# An antibody Fv against an actinomycete RNA-directed DNA polymerase

The target, an RNA-directed DNA polymerase from Actinomycetes, or possibly one domain of it: MSNPEQTKELVRRLLADTCEICQSSGEVEVHQIKALTELATFGEPLPDWTRIMRARRRKTLVVCRDCHDRVHHR

The starting Fv, numbered sequentially along each chain: VH: EVQLVESGGGLVQPGGSLRLSCAASGFTFYNYQISWVRQAPGKGLEWVASIWPSDGIKDYADSVKGRFTISADTSKNTAYLQMNSLRAEDTAVYYCARLDLMTFTFELWGQGTLVTVSS VL: DIQMTQSPSSLSASVGDRVTITCRASQDIYGYLAWYQQKPGKAPKLLIYSADSLQSGVPSRFSGSGSGTDFTLTISSLQPEDFATYYCQQDDNTPYTFGQGTKVEIK

In silico complex, binder last:
């Protein structure tokens, strides 16, 4: 997050209370990365869950606990 | 050296077709987004289309939907823009650009290739 | 679509002057804004990302600021090599629109 305006947008997404991966409501939390290159493995595509980050051009996801657990295991 | 090189521009009649190429070298093209941005003579920049080569996610500006198709051949480290049903207003220099994976901005650009659509 | 309006369309200034270019978005873009410099016959070059962050290798005389819908690019002391056209681009939502450009001419 490089400025407070981007934080304001993230707060709006948290208040929407909807998982950005599975669309379930409630109990959402933030997953954040510094760069998509953190996730790169030689010769392999970026993890599928990054598809939403890539489509939206965001380094954050607002996700339910179950989806957040899946992100960490990948 | 990390670079993008466009090719395939030229003179074409209205209603015609042309395919542009964007060849990447010096980096793993596969996991980056590649975009086409055009600039009509004396005018500003206009985003045209984007693709993520690894899974084929793509997007288009409304002005080109249905007429242009972006694609990628990962084995050749090259993206393409197929332009059909060309119009005079498509006359422009076409740049390809790579999206930076930290900032999500266009930090790497090719030199551009000129497309002229004229009778 | 998010429209981006730059002001002024062109300006003339002397070497050493402070130059300010503004960019207004038709809706809040949450600071997802980039500034590009383009010299005649060349591809654009990224200067500023995320409204106020300086790209690596860009001279510190360039700075960005702004919030909501209003953004500014400032050149603190104009140099001869800064003769160029400057574009803002919003990075908030597709289509990723550019401003119409501001041409900076050296007197």
């Amino acid at each position: 997050m490089s400025n407070p305006e981007q934080t304001k947008e993230l707060v709006r997404r948290l208040l929407a209370d909807t998982c950005e991966i599975c669309q379930s409501s409630g109990e959402v939390e933030v997953h954040q990365i510094k760069a998509l290159t953190e996730l790169a493995t030689f010769g392999e595509p970026l993890p599928d869950w990054t598809r939403i980050m890539r489509a939206r051009r965001r380094k954050t996801l607002v996700v339910c606990r179950d989806c957040h657990d899946r992100v960490h295991h990948r | 050296e990390v670079q993008l090189v466009e090719s395939g521009g030229g003179l074409v009649q209205p209603g015609g077709s042309l395919r542009l190429s964007c060849a990447a070298s010096g980096f793993t093209f596969y996991n980056y987004q590649i975009s086409w941005v055009r600039q009509a003579p004396g005018k500003g920049l206009e985003w045209v289309a984007s693709i993520w080569p690894s899974d084929g996610i793509k997007d288009y500006a409304d002005s080109v939907k249905g007429r242009f198709t972006i694609s990628a051949d990962t084995s050749k480290n090259t993206a393409y823009l197929q332009m059909n049903s060309l119009r005079a207003e498509d006359t422009a220099v076409y740049y390809c650009a790579r999206l930076d994976l930290m900032t999500f901005t266009f930090e790497l650009w090719g030199q551009g290739t000129l497309v002229t659509v004229s009778s | 679509d998010i429209q981006m309006t730059q002001s002024p369309s062109s300006l003339s200034a002397s070497v050493g002057d402070r130059v300010t270019i503004t960019c207004r978005a038709s809706q809040d873009i949450y600071g997802y804004l980039a500034w590009y410099q383009q010299k005649p016959g060349k591809a654009p070059k990224l200067l500023i990302y995320s409204a106020d962050s300086l790209q690596s290798g860009v001279p510190s005389r360039f700075s960005g600021s702004g919030s909501g819908t209003d953004f500014t690019l400032t050149i603190s002391s104009l140099q001869p090599e800064d003769f160029a056209t400057y574009y803002c681009q919003q990075d908030d939502n597709t289509p990723y629109t550019f401003g119409q450009g501001t041409k900076v001419e050296i007197k």

Every structure and every effect on binding here is a computer prediction, not a measurement.

## The heavy-chain loops and their neighbours

Heavy-chain Phe104 rests against the target's Leu36, Arg57, Arg58 and Lys59, while light-chain Ser50 hydrogen-bonds to target Asn3 and Gln6. Do F104Y and S50T together help or harm predicted binding? They harm it greatly, leaving no reliable bound structure. The added hydroxyl or the added methyl may crowd a close fit.

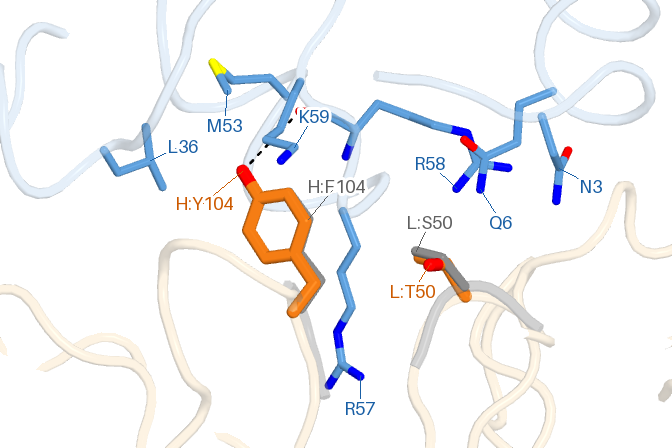
Heavy-chain F104Y and light-chain S50T near target Asn3, Gln6, Leu36 and Arg57, with old side chains gray, new ones orange and the target blue. Throughout, dashed lines are the polar contacts of just the one model drawn; the discussion ignores those that don't recur across predictions.

Heavy-chain Trp52 lies against target Arg54, heavy-chain Phe106 grazes target Arg57, and light-chain Asp52 grazes target Asn3. Does combining W52L, F106W and D52K sacrifice predicted strength? Yes, a great deal, and the placement becomes uncertain. Losing an aromatic face against arginine is one possible cause.

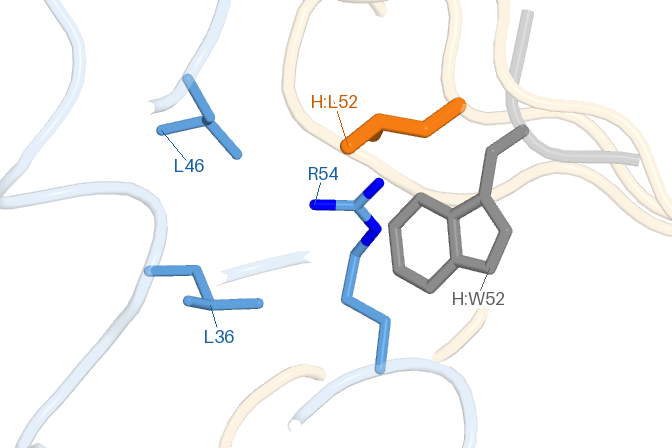
Heavy-chain W52L with target Leu36, Leu46 and Arg54.

Heavy-chain Leu101 touches target Leu36 and Thr37, and its backbone hydrogen-bonds to that of Leu36. Is computed binding lower or higher after L101I alone? Much lower, with no dependable docking. Isoleucine is just as hydrophobic but branches next to the backbone, so shape probably matters here.

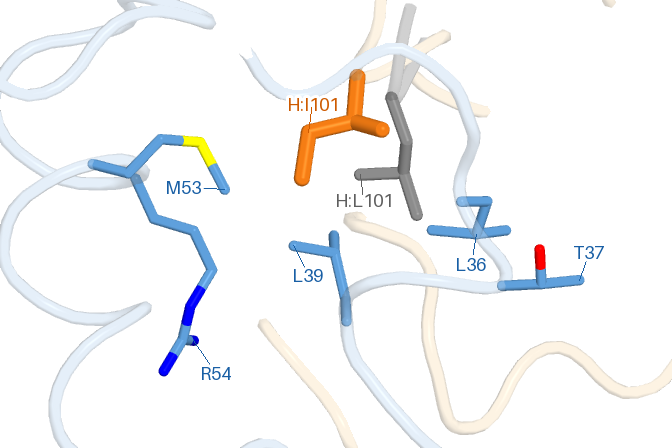
Heavy-chain L101I beside target Leu36 and Thr37.

The next candidate changes that leucine with L101E. It adds I57L, where heavy-chain Ile57 meets target Arg51, and G31K, where light-chain Gly31 skims target Asn3, Glu5 and Gln6. How should it rank against the best design so far? Far below in the prediction, without a settled position. A charge against the target's Leu36 could be costly, though any of the replacements may contribute.

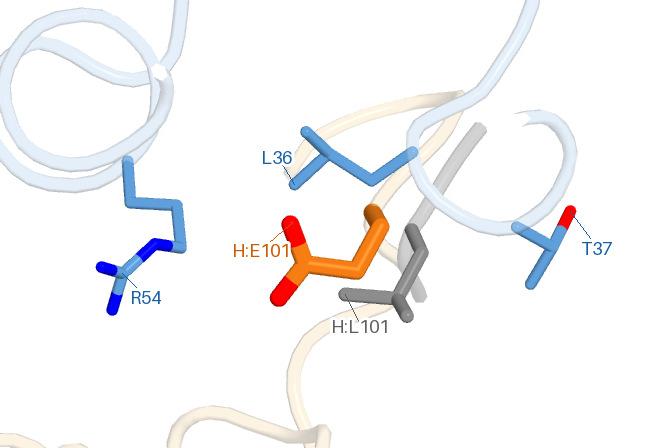
Heavy-chain L101E laid onto the earlier design's pose, with target Leu36, Thr37 and Arg54.

## Around the target's arginines

In the light chain, Ser53 has no steady partner, Asp92 forms a salt bridge and a backbone hydrogen bond with target Arg58, and Tyr96 leans on target Arg57. Do S53V, D92G and Y96E help or harm modelled binding? Neither, really, so they are not kept. Val53 brushes target Met1, Gly92 retains only the backbone bond, and Glu96 forms a salt bridge with Arg57. The new charge pair may offset the lost one.

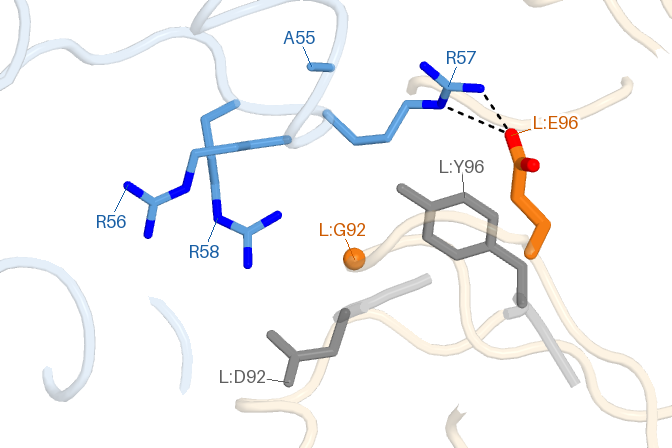
Light-chain D92G and Y96E near target Arg56, Arg57 and Arg58.

Heavy-chain Asp55 forms a salt bridge with target Arg54. Light-chain Tyr30 lies along target Lys8, Glu9 and Arg12, hydrogen-bonding to Arg12 and the Gln6 backbone, and light-chain Tyr32 touches target Gln6 and Arg58. Do D55L, Y30R and Y32W cost predicted strength? Yes, heavily, and no convincing complex emerges. Removing a salt bridge and bringing arginine near positive residues could both hurt.

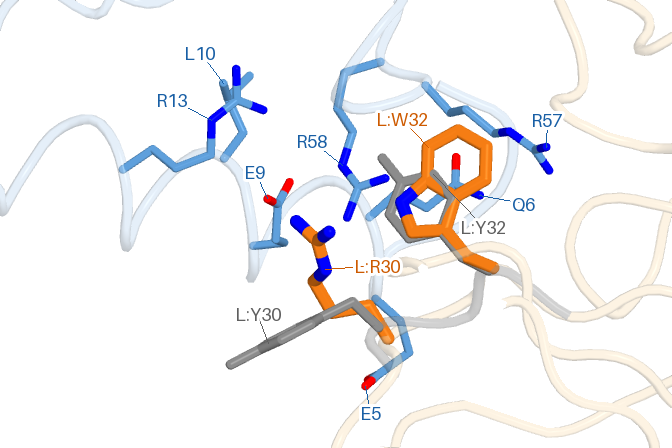
Light-chain Y30R and Y32W laid onto the earlier design's pose, near target Gln6, Glu9 and Arg58.

Now heavy-chain L101I and F104Y, both at residues touching target Leu36, join S50H, where heavy-chain Ser50 just reaches target Arg57. Is expected binding lower or higher? Far lower, with the arrangement unresolved. L101I does as much alone, so we learn little about its companions.

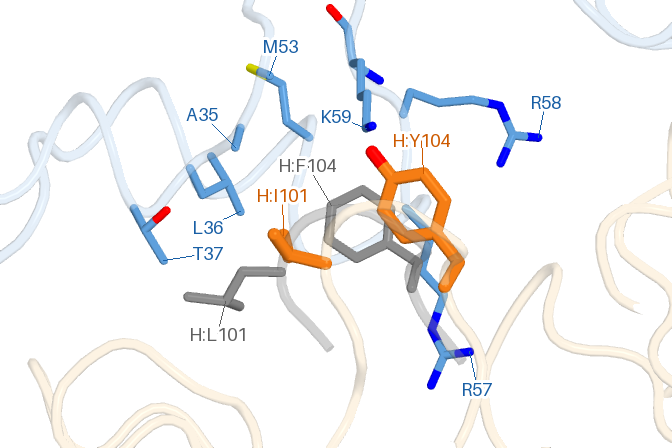
Heavy-chain F104Y and L101I around target Leu36, Thr37 and Arg57 to Lys59.

Where does the prediction place heavy-chain D55F, which removes the acid facing target Arg54, combined with A51T at light-chain Ala51, which has no lasting target contact? Far below the best design so far, with no trustworthy structure. Both hydrophobic replacements for Asp55 accompany large losses, suggesting that its charge matters, although neither is tested alone.

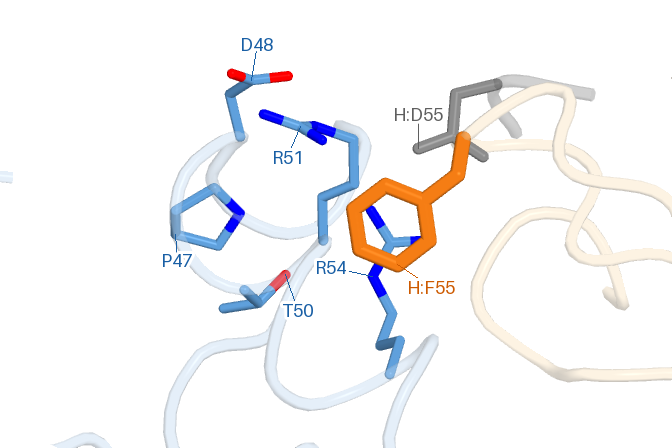
Heavy-chain D55F laid onto the earlier design's pose, near target Arg51 and Arg54.

Light-chain Asp91 forms a salt bridge with target Arg57. Does D91Y, paired with heavy-chain L101I beside target Leu36 and Thr37, help or harm computed binding? It harms it. Ile101 keeps both neighbours but loses the backbone bond, and Tyr91 only grazes Arg57 and Arg58. Light-chain contacts with target Lys8 also go, as does heavy-chain Asn31's bond to target Leu46. The missing polar links may account for the drop, but the contacts do not explain why it is milder than with L101I alone.

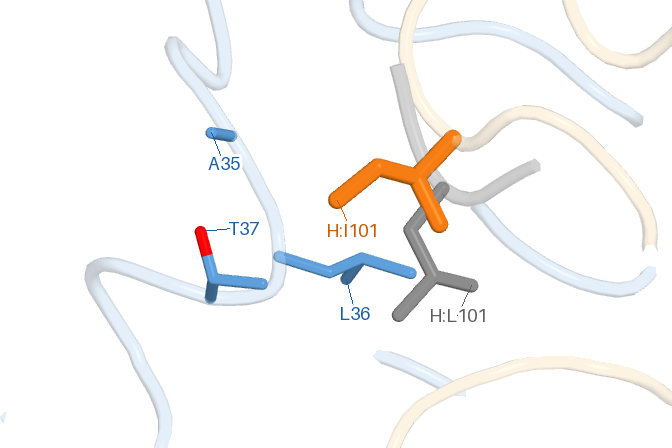
Heavy-chain L101I with target Ala35, Leu36 and Thr37.

Take light-chain Y32W by itself, enlarging the ring against target Gln6 and Arg58. Is predicted strength sacrificed? Yes. Trp32 touches the same residues, while heavy-chain Asn31 loses its bond to the target's Leu46 backbone. The bigger ring may shift the whole Fv, though the local contacts offer no explanation.

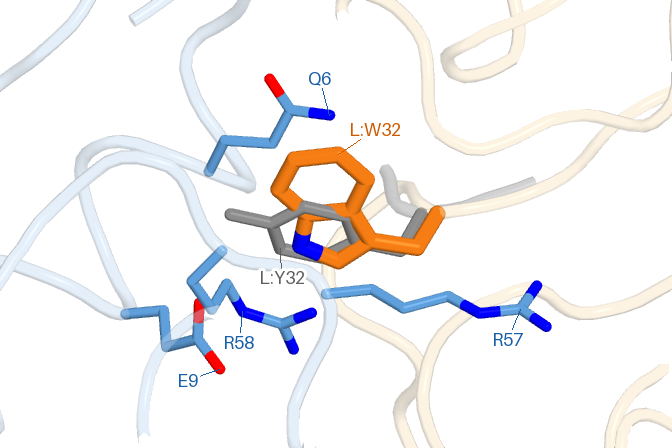
Light-chain Y32W among target Gln6, Glu9, Arg57 and Arg58.

Light-chain Asp28 pairs with target Lys8 but also sits near the like-charged target Glu5. Is modelled binding lower or higher when D28W accompanies that same Y32W? Much lower, and the docking is unreliable. The drop exceeds that of Y32W alone, so D28W appears to add harm, perhaps through bulk or the lost salt bridge.

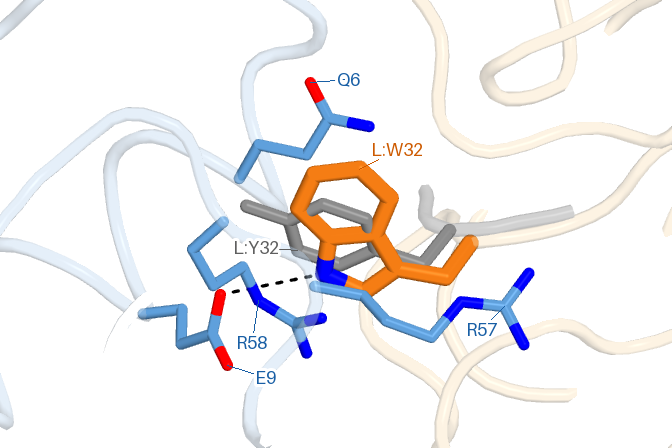
Light-chain Y32W near target Gln6, Glu9, Arg57 and Arg58.

Heavy-chain W52A removes the ring against target Arg54, and heavy-chain F106W enlarges the one that skims target Arg57. How does this candidate rank in predicted binding? Far below the best design so far, with no clear placement. Trp52 may be an anchor, but both candidates that remove it also carry F106W, which could be responsible instead.

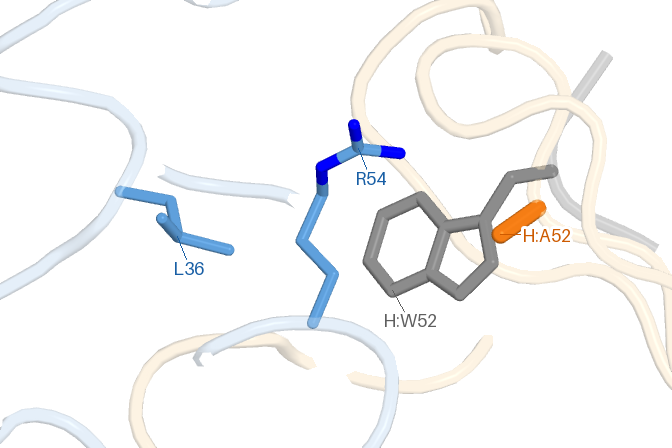
Heavy-chain W52A laid onto the earlier design's pose, with target Leu36 and Arg54.

In the light chain, D52W replaces the aspartate grazing target Asn3, and D91N neutralizes the partner of target Arg57. Do they help or harm expected binding? They harm it. Trp52 settles against target Pro4, but Asn91 only brushes Arg57 and Arg58. Heavy-chain Asn31 gains a bond to target Ala40, while CDR-H3 loses its backbone bond to target Leu36 and some contact with Ala35 and Lys59. Losing the charge pair may loosen this central region.

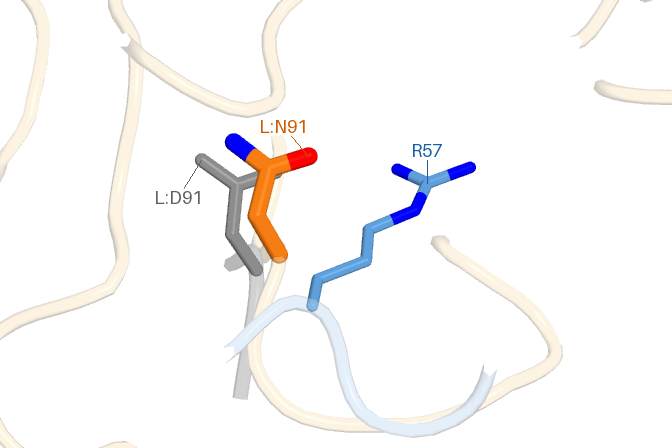
Light-chain D91N beside target Arg57.

## The flanks and centre of the interface

Heavy-chain Asn31 hydrogen-bonds to the backbone of target Glu44 and Leu46 and touches Leu46, while heavy-chain Ile57 meets target Arg51. Do N31W and I57L give up predicted strength? No, strength improves, and this becomes the best design so far. Trp31 covers target Ala40 and Leu46 and keeps the Glu44 bond. Leu57 spreads across target Arg51, Arg54 and Ala55, and heavy-chain Asp55 gains a salt bridge with Arg51. Broader nonpolar contact probably helps, but the credit cannot be divided.

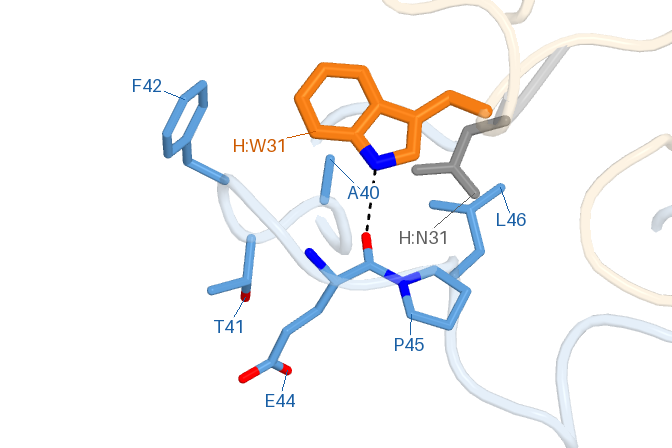
Heavy-chain N31W near target Ala40, Glu44, Pro45 and Leu46.

From this design, heavy-chain L57I reverses the change beside target Arg51, Arg54 and Ala55. Heavy-chain L99H replaces a leucine against target Arg57, and light-chain Y30N removes the ring along target Lys8, Glu9 and Arg12. Is computed binding lower or higher? Far lower, with no credible complex. The starting design docks with Ile57, so suspicion falls more on the other replacements.

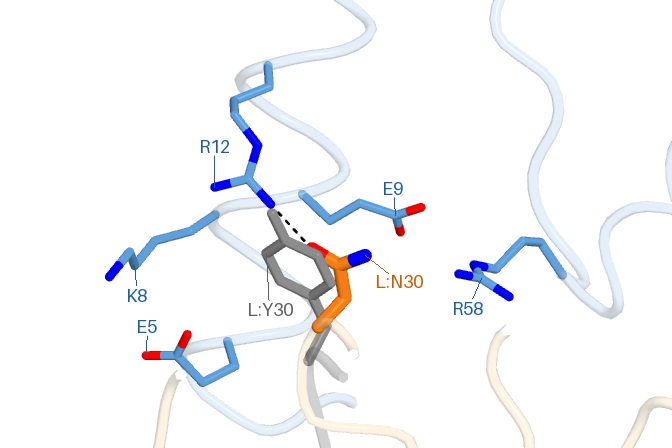
Light-chain Y30N near target Lys8, Glu9 and Arg12.

Light-chain D92Q alone neutralizes the aspartate paired with target Arg58. Where does its predicted binding rank? Below the best design so far. Gln92 keeps the backbone bond and adds a hydrogen bond to target Glu9, and light-chain Tyr32 gains one to Arg58. These apparently cannot repay the lost salt bridge. The earlier D92G candidate held level, but it also supplied a new acid nearby.

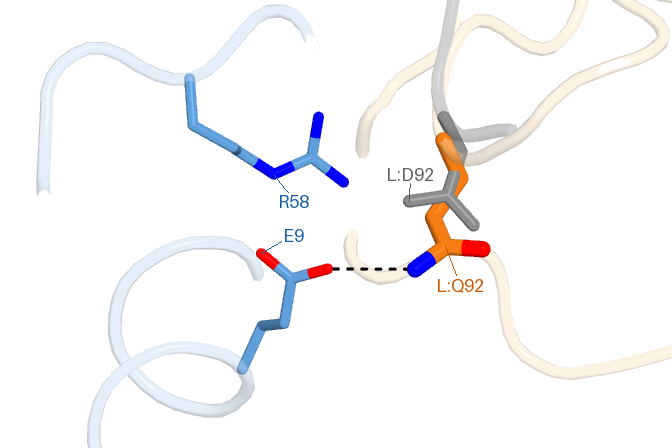
Light-chain D92Q with target Glu9 and Arg58.

Light-chain Asp52 now has no steady target contact. Does D52F help or harm modelled binding? It helps, and is carried forward. Phe52 lies against target Asn3 and Glu5, although light-chain Ser67 loses touch with Glu5. The ring likely adds contact surface while removing a negative charge near that glutamate. The earlier lysine and tryptophan here came with other replacements, so neither tests this position cleanly.

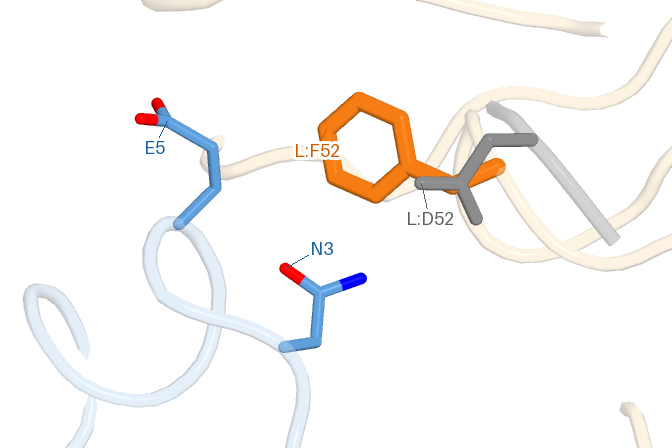
Light-chain D52F with target Asn3 and Glu5.

In the heavy chain, Phe104 touches target Leu36 and Arg57 to Lys59, Phe106 grazes target Arg57, and Glu107 has no steady partner. Do F104L, F106L and E107A sacrifice predicted strength? No, it improves, and all are kept. Their own target contacts stay the same and do not explain the gain. Elsewhere, heavy-chain Trp52 gains a bond to the target's Arg54 backbone, and light-chain Tyr32 one to target Glu9. Heavy-chain Tyr30 and Trp31 lose their bonds to target Glu44, Tyr30 leaves target Pro45, and Trp31 now rests on Glu44. Smaller side chains may let the loop settle differently.

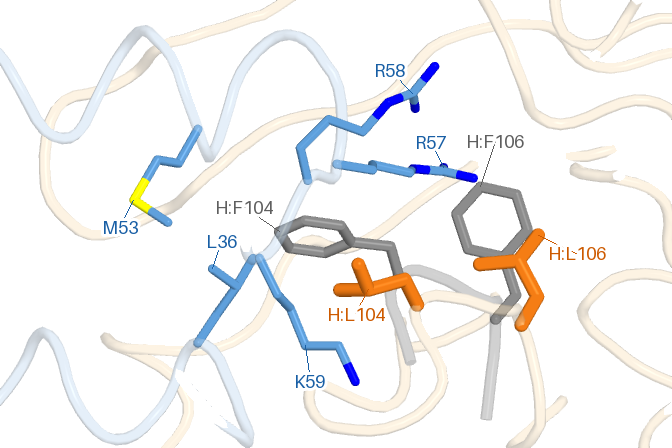
Heavy-chain F104L and F106L near target Leu36 and Arg57 to Lys59.

## The whole interface

The best design overall carries heavy-chain N31W, I57L, F104L, F106L and E107A, with light-chain D52F. It is predicted to bind far better than the start, through a confidently modelled interface.

Its sequence: VH: EVQLVESGGGLVQPGGSLRLSCAASGFTFYWYQISWVRQAPGKGLEWVASIWPSDGLKDYADSVKGRFTISADTSKNTAYLQMNSLRAEDTAVYYCARLDLMTLTLALWGQGTLVTVSS VL: DIQMTQSPSSLSASVGDRVTITCRASQDIYGYLAWYQQKPGKAPKLLIYSAFSLQSGVPSRFSGSGSGTDFTLTISSLQPEDFATYYCQQDDNTPYTFGQGTKVEIK

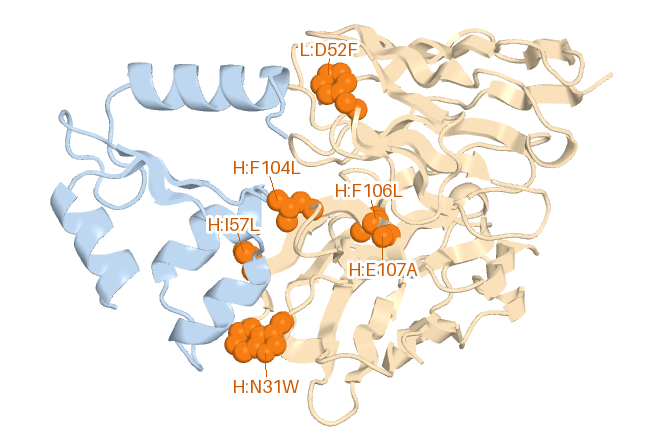
The final complex, with the target pale blue, the binder pale orange and side chains that differ from the start as orange spheres.

At the centre, the predictions favor heavy-chain leucines: Leu101 on the target's Leu36 and Thr37, with its backbone bond intact, Leu104 against target Leu36 and Arg57 to Lys59, and Leu99 on target Arg57. Around the target's arginines they favor acids, namely heavy-chain Asp55 for Arg51 and Arg54 and light-chain Asp92 for Arg56 and Arg58. Light-chain Asp91 also seems worth keeping, although its salt bridge is absent from the final model.

On the flanks, the favored design offers broad side chains. Heavy-chain Trp31 covers target Ala40 and Leu46, while heavy-chain Trp52 and Leu57 flank target Arg54. Light-chain Tyr30, Tyr32 and Phe52 line the target's N-terminal stretch.

The clearest predicted warnings are against isoleucine at heavy-chain 101, tryptophan at light-chain 32 and neutralizing light-chain Asp92 without compensation. With less certainty, because they come from combined replacements, the predictions also discourage removing heavy-chain Trp52 or Asp55, replacing light-chain Asp28 or Tyr30, and enlarging heavy-chain 104 or 106.